# Reading a nanobody interface with a DUF4304 protein

Target, a bacterial DUF4304 domain-containing protein: MSPKLAIPPEVRAEVERKIAEFNRKHLRGRAAYTARFRGRYVYVGREVAYDSPAPIFRLTYNGAMDNWDFAIYKYTSERYDPDEWFFPGAGKVDGTVEGALQAGLMAYPI

Starting binder, a nanobody (VHH) of 114 residues: QVQLVESGGGLVQAEGSLRLSCLVSGDLFSIGPVGWYRQAPGKQREFVARIASNGRTSYADSVRGRFTISKDNSKKTLYLQMGSLQPEDTAVYYCRLGWGDRYWGQGTQVTVSS

Backbone model:
């Protein structure tokens, strides 16, 4: 049996709160980050107008709010690539949700 | 190509200290996070500590307050200062570059005797 850390409900709520705060402070109605939770993953996309969210990045839960792993979405391969480092904003990835949101905005500006 | 080489492991008595180093070849060291993981016999590999390129650190609860992660970008070297060592800290310690599975070191053994 391979153990997987499912995202606890309180962690999910905290991720959603951080995303909502980022949307309010930094996006201000121009777009909105959204999240889908699946197992230990958070798939973060960004809505523009009424279209489905465009994928931006994925987070992987490792047991703490300050130790998330990160994978940027690559449109050329249509995959999240945790070994891709050469995108604007990679230096913002610091294990936090806020750092990932900043990295996603730099990699895929509005 | 990126290679990661750990050093500084060994045998130490309980309550002792040890400093691990990880030399990282290549240009990626200063771009992404670097960290330490450990694996005790019969256990899964577990997170120990990570330092991001902006200097933000994160620690597993089991080592917080006893271990200090740091890095030197000019030497491309990651460090782990381990204090107040206990037998439960006995493990192979691995350094890791980034947030994927591609860049791991070979590991260095730390053994803490009572």
């Amino acid at each position: 049996m391979s153990p997987k850390l499912a995202i606890p409900p309180e962690v999910r709520a905290e991720v959603e709160r951080k995303i909502a705060e980022f949307n309010r402070k930094h996006l201000r109605g121009r777009a909105a980050y959204t999240a889908r939770f699946r197992g230990r993953y958070v798939y973060v996309g960004r809505e523009v107008a009424y279209d489905s969210p465009a994928p931006i990045f994925r987070l992987t839960y490792n047991g703490a709010m300050d130790n998330w792993d990160f994978a940027i979405y690559k449109y050329t391969s249509e995959r999240y690539d945790p070994d891709e480092w050469f995108f604007p904003g990679a230096g913002k990835v610091d294990g936090t949700v806020e750092g990932a949101l900043q990295a996603g905005l730099m990699a895929y500006p509005i | 190509q990126v290679q990661l080489v750990e050093s500084g492991g060994g045998l130490v008595q309980a309550e002792g200290s040890l400093r691990l180093s990880c030399l990282v070849s290549g240009d990626l060291f200063s771009i992404g996070p670097v960290g330490w993981y450990r694996q005790a016999p019969g256990k899964q590999r577990e997170f120990v500590a990570r330092i991001a390129s902006n200097g933000r650190t994160s620690y597993a609860d089991s080592v917080r307050g006893r271990f200090t992660i740091s890095k030197d970008n000019s030497k491309k070297t990651l460090y782990l200062q381990m204090g107040s060592l206990q037998p439960e800290d006995t493990a192979v310690y691995y350094c890791r570059l980034g947030w994927g599975d591609r860049y791991w070191g070979q590991g260095t053994q730390v053994t803490v005797s009572s």

The site is built mostly from loops. The target offers an aromatic pair, Trp85 and Phe86, a short stretch of strand at Asp69 and Phe70, and further acidic side chains at Asp66, Asp83 and Asp94. The nanobody approaches with its three binding loops, CDR1, CDR2 and CDR3. Residues are numbered sequentially along each chain, not by an antibody scheme.

Nothing here rests on measurement: every structure and every effect on binding is a prediction. Each design is made from the best one so far, called the reference, and is compared with it.

## CDR3 and CDR1 around the target's aromatic pair

Consider Leu97Pro. In the starting binder, Leu97 of CDR3 rests against the target's Trp85. The predicted affinity is sharply lowered, and the variant cannot be placed on the target with confidence. Proline lacks a backbone NH and restricts the chain's geometry, so it may distort the base of the loop. Leucine stays.

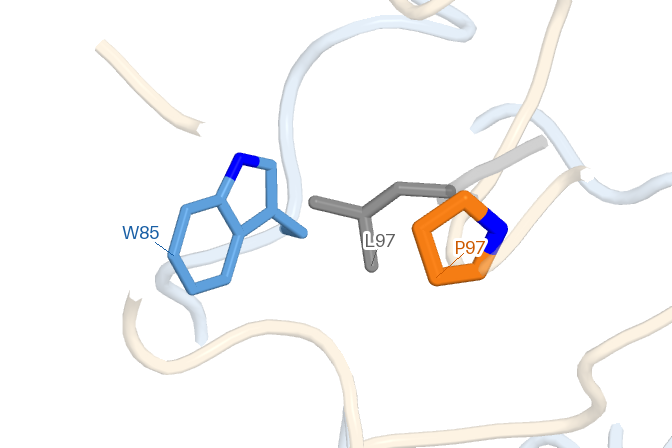
Leu97Pro beside the target's Trp85, with the old side chain in gray, the new one in orange and target residues in blue. Dashes in these pictures mark polar contacts in a single prediction; the text counts only contacts that most of the models share.

Trp99Thr shrinks a CDR3 side chain that touches the target's Asp69, Phe70, Pro82, Phe87 and Val93, with hydrogen bonds to the backbone of Phe70 and Pro82. Once it is made, the modelled interaction is strengthened, and this design becomes the reference.

Thr99 keeps the contact with Asp69 and the bond to Phe70, and now meets Trp85. Elsewhere in the binder, Pro33 gains contact with Trp85 and Ile31 with Phe86, while Leu97 and Tyr103 lose their packing against Trp85. Removing the bulky indole may let the loops settle differently around the aromatic pair. A residue with many contacts is not necessarily the best fit.

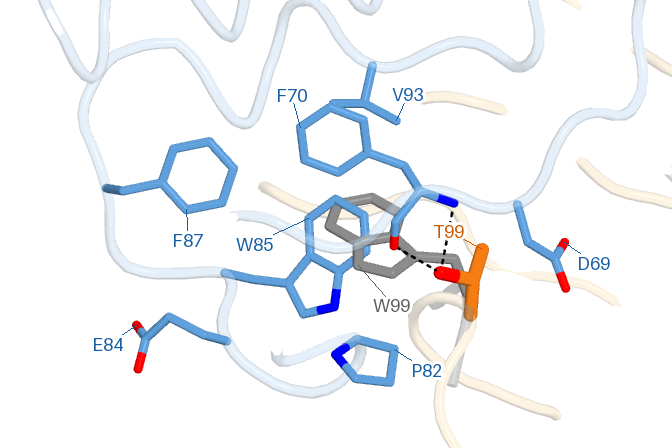
Trp99Thr with the target's Asp69, Phe70, Pro82, Glu84, Trp85, Phe87 and Val93.

Gly98Asp adds a charged side chain where CDR3 only grazes the target's Trp85. The variant's predicted grip is far looser than before, and no reliable bound arrangement emerges. There may be no room for a side chain, or the loop may need backbone angles that only glycine adopts easily. The target's Asp69 could also repel the new carboxylate. The mutation is dropped.

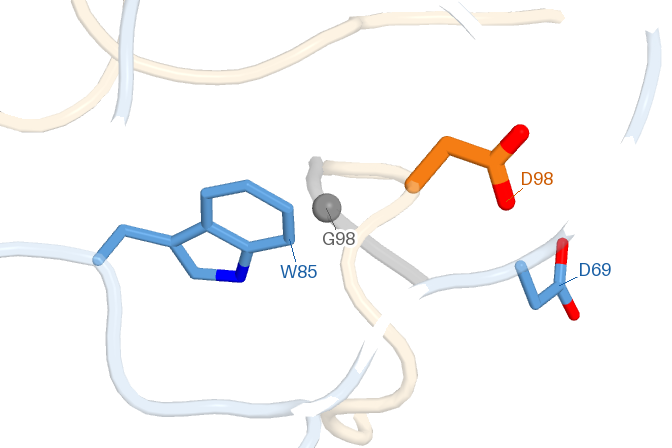
Gly98Asp laid onto the earlier design's pose, with the target's Asp69 and Trp85.

Leu28Val shortens a CDR1 side chain that lies against the target's Phe86. The result is likely a poorer binder than the reference. Valine still touches Phe86, so the contacts alone do not explain the loss, though a shorter side chain may cover the ring less fully. Leu28 is retained.

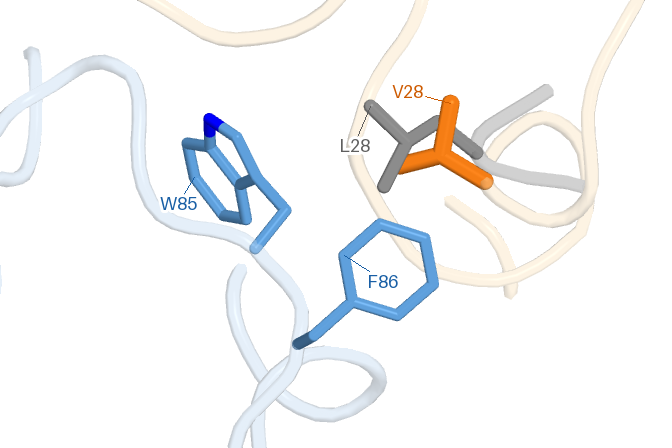
Leu28Val with the target's Trp85 and Phe86.

Gly98Val puts a branched, nonpolar group at the glycine that skims the target's Trp85. It is predicted to be strongly unfavorable for binding, again with no dependable model of the complex. Valine is uncharged, so repulsion cannot account for both substitutions here. Crowding or backbone strain fits better, and Gly98 stays.

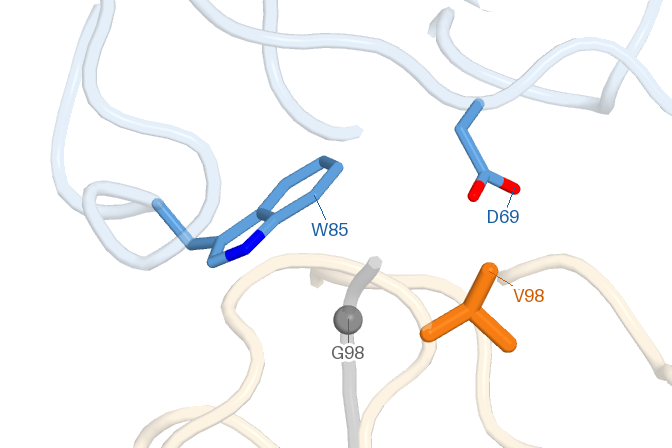
Gly98Val laid onto the earlier design's pose, with the target's Asp69 and Trp85.

## CDR2 and CDR3 facing the acidic loops

Ser58Gly removes a CDR2 side chain that, in the reference, only brushes the target's Asp66 and Asn67. Carrying it, the nanobody is probably a weaker binder. Gly58 makes no lasting contact, and the binder's Arg50 and Arg56 lose their packing against Asn67 and Thr96, respectively. Serine may help hold its neighbours in place, and it is kept.

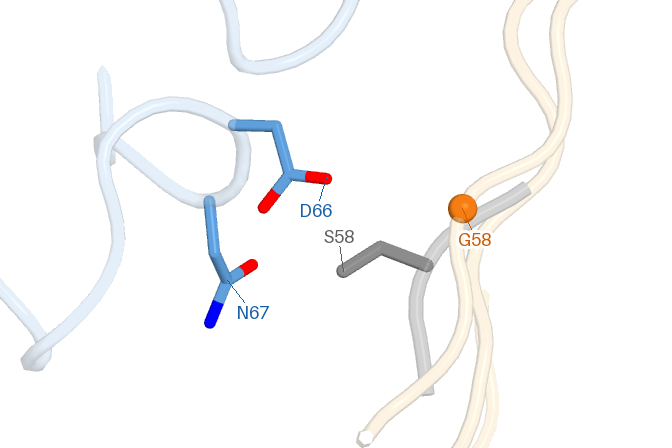
Ser58Gly with the target's Asp66 and Asn67.

Consider Asp101Glu, at a CDR3 residue whose backbone hydrogen-bonds to the target's Asp83. The computed affinity is neither raised nor lowered appreciably. Glutamate keeps the same bond and the same charge, and a main-chain interaction plausibly cares little about an extra methylene. The reference keeps Asp101.

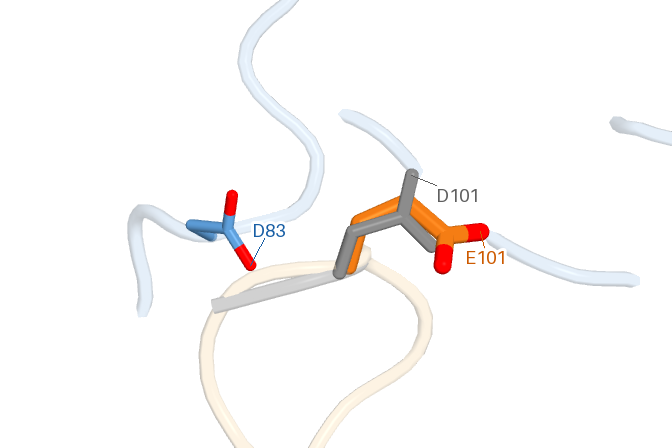
Asp101Glu with the target's Asp83.

Arg56Gln neutralizes a CDR2 side chain that lies along the target's Asp94 and Thr96. Once it is made, the predicted interaction is undermined. Glutamine hardly reaches Asp94 and leaves Thr96, and the binder's Arg50 loses its packing against Asn67. Arginine's length and positive charge both seem suited to this acidic surface, so it remains.

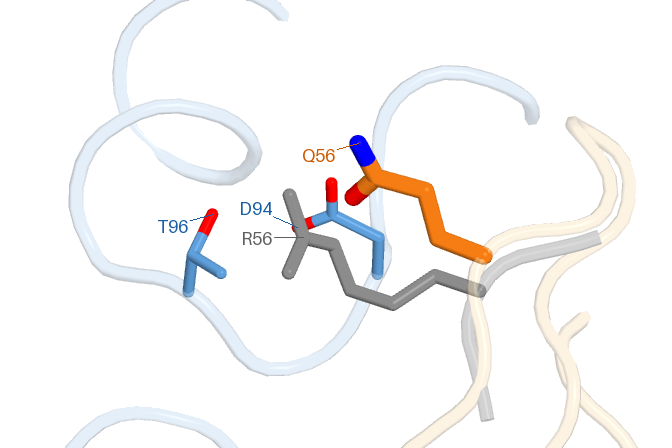
Arg56Gln with the target's Asp94 and Thr96.

Gly100Val alters a CDR3 residue joined to the target's Pro82 by a hydrogen bond between the two backbones. The variant's modelled grip is much looser, and its position on the target is uncertain. Such a bond requires the main chains to come close, which a branched side chain may prevent. Gly100 is kept.

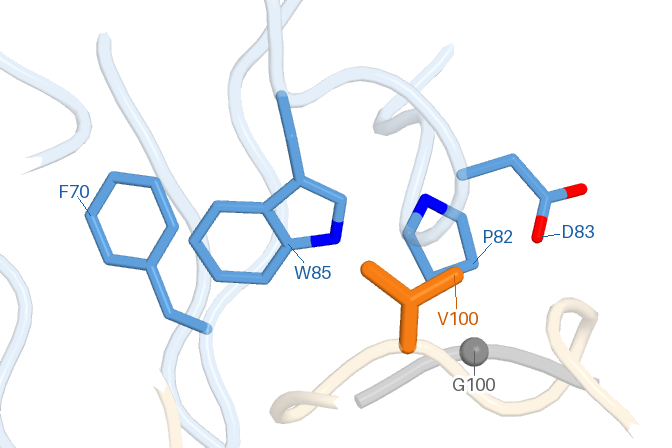
Gly100Val with the target's Phe70, Pro82, Asp83 and Trp85.

## The Asp66 to Asp69 segment and the Trp85 ring

Gly32Val and Ser58Thr arrive together. In the binder, Gly32 of CDR1 makes only glancing contact with the target's Trp85, as Ser58 does with Asp66 and Asn67. The pair gives what is likely a better binder, and both mutations enter the reference.

Val32 now presses against Trp85, while Thr58 sits against Asp66 and hydrogen-bonds to its backbone. The binder's Pro33 gains Val93, although Ile31 leaves Phe86 and Thr99 leaves Trp85. Either extra nonpolar cover for the indole or the new bond could help, and this design alone cannot separate them.

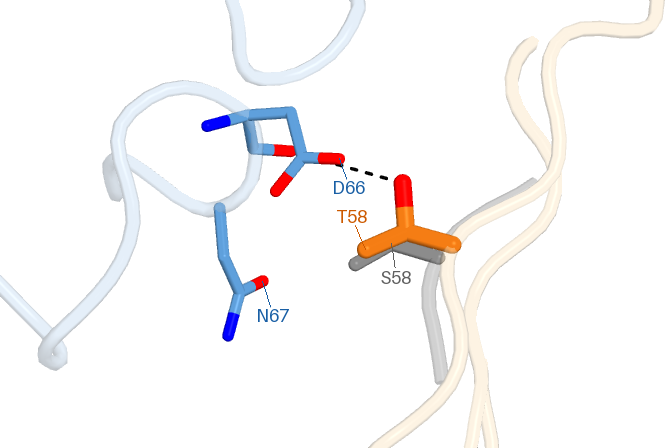
Ser58Thr with the target's Asp66 and Asn67.

Arg50Tyr replaces a CDR2 arginine that hydrogen-bonds to the target's Asn67 and forms a salt bridge with Asp69. It is computed to be highly unfavorable for binding. Tyrosine finds plenty of partners, bonding to the backbone of Asp66, Asp94 and Gly95 and touching Asn67, Asp94 and Gly95. Yet the salt bridge is gone, as is the bond from the binder's Gly100 to Pro82. The new contacts apparently cannot make up for a lost positive charge and a disturbed CDR3, so Arg50 stays.

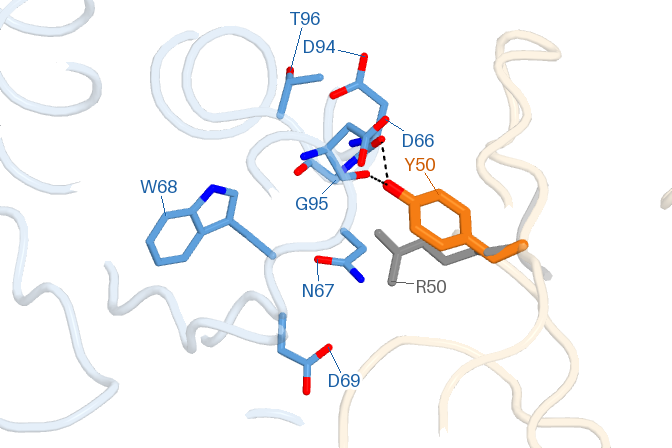
Arg50Tyr with the target's Asp66, Asn67, Trp68, Asp69, Asp94, Gly95 and Thr96.

The next design combines Thr58Ile and Tyr103Thr. The binder's Thr58 touches the target's Asp66 and bonds to its backbone, while Tyr103 in CDR3 has only slight contact with Asp83. Carrying both, the nanobody is probably a far weaker binder, and the model finds no convincing way to seat it. Isoleucine has no hydroxyl to offer Asp66, and losing the tyrosine ring might unsettle CDR3. Neither can be singled out, and both are discarded.

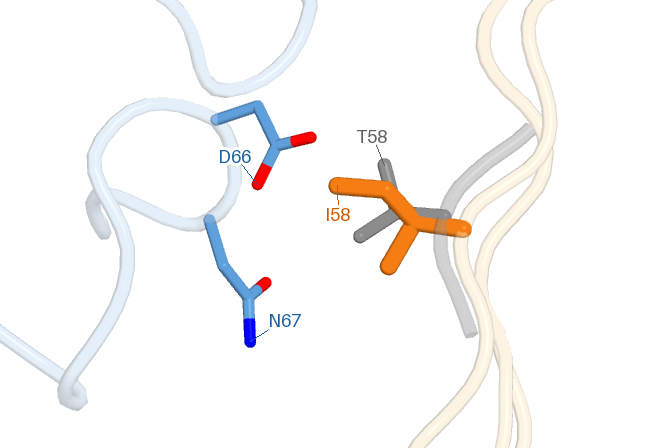
Thr58Ile with the target's Asp66 and Asn67.

Consider Thr58Ser, which returns the binder residue bonded to the target's Asp66 backbone to its original identity while Val32 remains. The predicted affinity is essentially unchanged. Serine also hydrogen-bonds to Asp66, so either small hydroxyl side chain seems to serve. This suggests that the earlier paired gain comes mainly from Gly32Val. The reference keeps Thr58.

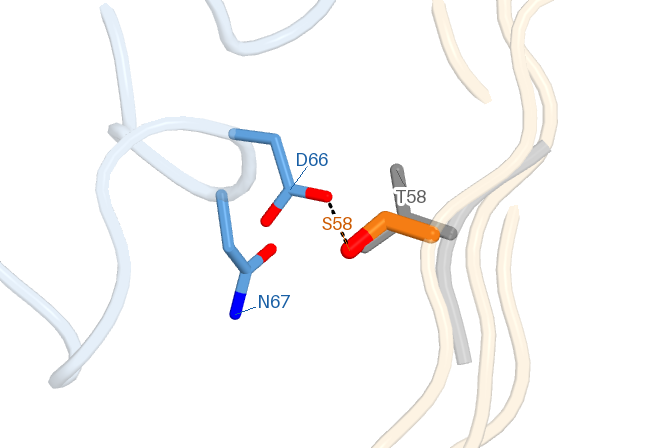
Thr58Ser with the target's Asp66 and Asn67.

## The stretch from Ala90 to Thr96

Arg56Tyr and Gly98Ile change CDR2 and CDR3 at once. The binder's Arg56 runs along the target's Asp94 and Thr96, and Gly98 lies at the edge of Trp85. Once both are made, the modelled interaction is severely undermined, with no trustworthy bound structure. The other substitutions at Gly98 make isoleucine a likely cause, but the tyrosine may contribute too. Neither is carried forward.

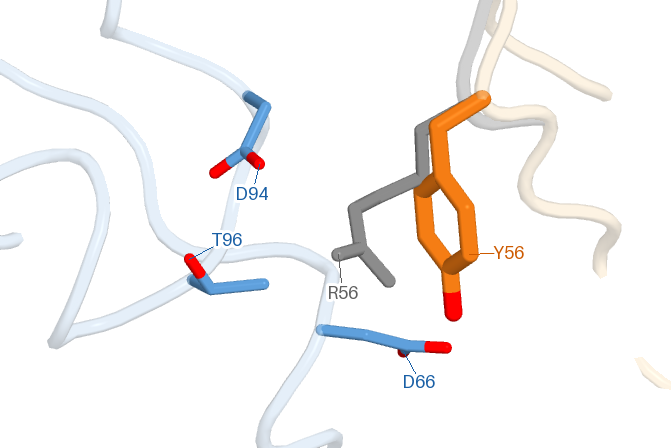
Arg56Tyr in the variant laid onto the earlier design's pose, with the target's Asp66, Asp94 and Thr96.

Ser53Gly removes a CDR2 side chain at a position that hydrogen-bonds to the backbone of the target's Gly91. The variant's predicted grip is tighter than before, and it becomes the reference. Gly53 has no persistent contact with the target, so the contacts do not explain the gain. Glycine may simply let this turn adopt a more comfortable shape.

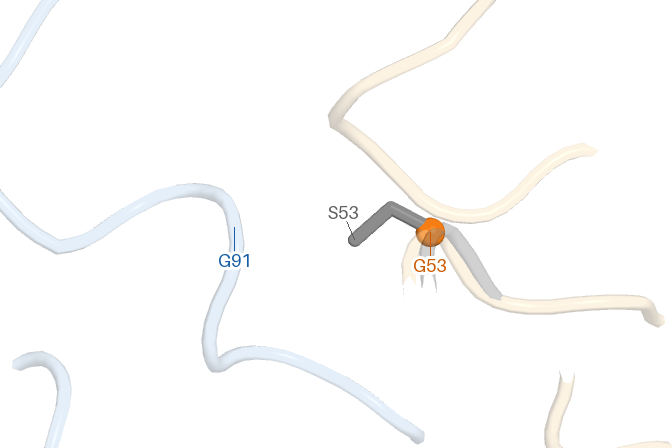
Ser53Gly with the target's Gly91.

Ile31Phe enlarges a CDR1 side chain that now rests on the target's Ala90. This binder is likely on par with the reference. The ring only skims Ala90 and Gly91, which suggests a peripheral position where added bulk finds little to bury. Ile31 is retained.

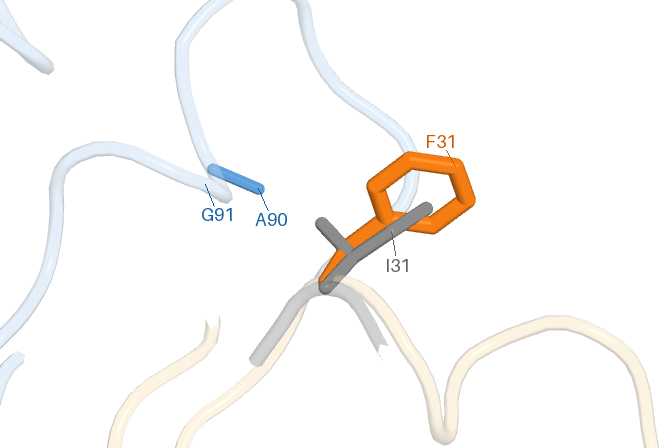
Ile31Phe with the target's Ala90 and Gly91.

Arg56Tyr, now on its own, replaces the binder's arginine alongside the target's Asp94 and Thr96. It is predicted to be unfavorable for binding. Tyrosine gives up those partners and instead touches and hydrogen-bonds to Asp66. Like glutamine, it lacks the positive charge and loses Thr96, so the two probably fall short for similar reasons. The loss is milder than with Gly98Ile alongside, consistent with extra harm from that mutation, although the references differ. Arg56 stays.

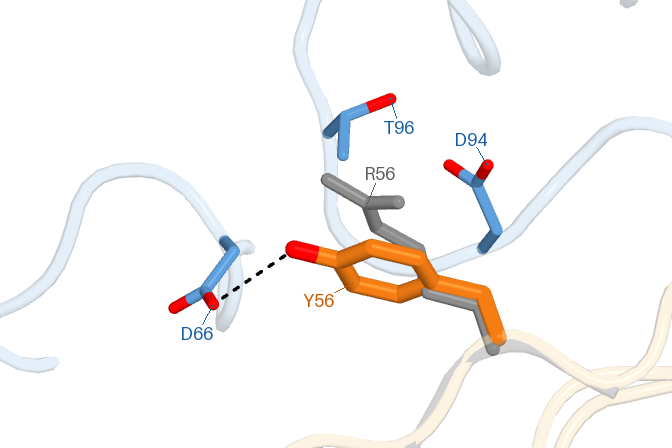
Arg56Tyr with the target's Asp66, Asp94 and Thr96.

## The whole interface

The best design overall carries Gly32Val, Ser53Gly, Ser58Thr and Trp99Thr. It is predicted to bind far better than the starting nanobody, and its interface is modelled with confidence.

Final binder: QVQLVESGGGLVQAEGSLRLSCLVSGDLFSIVPVGWYRQAPGKQREFVARIAGNGRTTYADSVRGRFTISKDNSKKTLYLQMGSLQPEDTAVYYCRLGTGDRYWGQGTQVTVSS

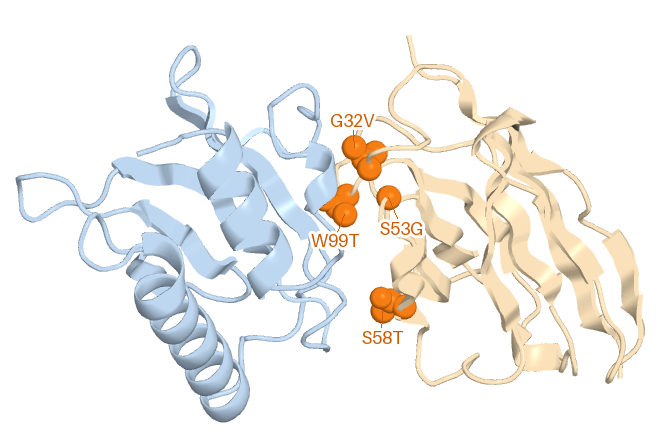
The whole final complex, with the target in pale blue, the binder in pale orange and the side chains that differ from the start as orange spheres.

## What this target wants from a binder

At the target's Trp85 and Phe86, the predictions favor nonpolar cover from CDR1: leucine rather than valine at binder position 28, and valine rather than glycine at 32, next to Pro33. Position 31 accepts isoleucine or phenylalanine about equally.

Along the target's Phe70, Pro82 and Asp83, they favor a compact CDR3 that binds largely through backbone hydrogen bonds. That means threonine rather than tryptophan at 99, flanked by glycines at 98 and 100, with either acidic residue at 101. Avoid side chains at those glycines and proline at 97.

Across the acidic surface, they favor arginine at binder position 50, facing Asn67, and at 56, facing Asp94 and Thr96. The neutral replacements tried are predicted to weaken binding even when they form new hydrogen bonds. The binder's Arg96 salt bridge to Asp69 and its Asn54 bond to Asp94 appear in both the starting and final models, though neither is tested by mutation. The predictions also favor glycine over serine at 53 and, facing the target's Asp66, a small hydroxyl side chain rather than glycine at 58.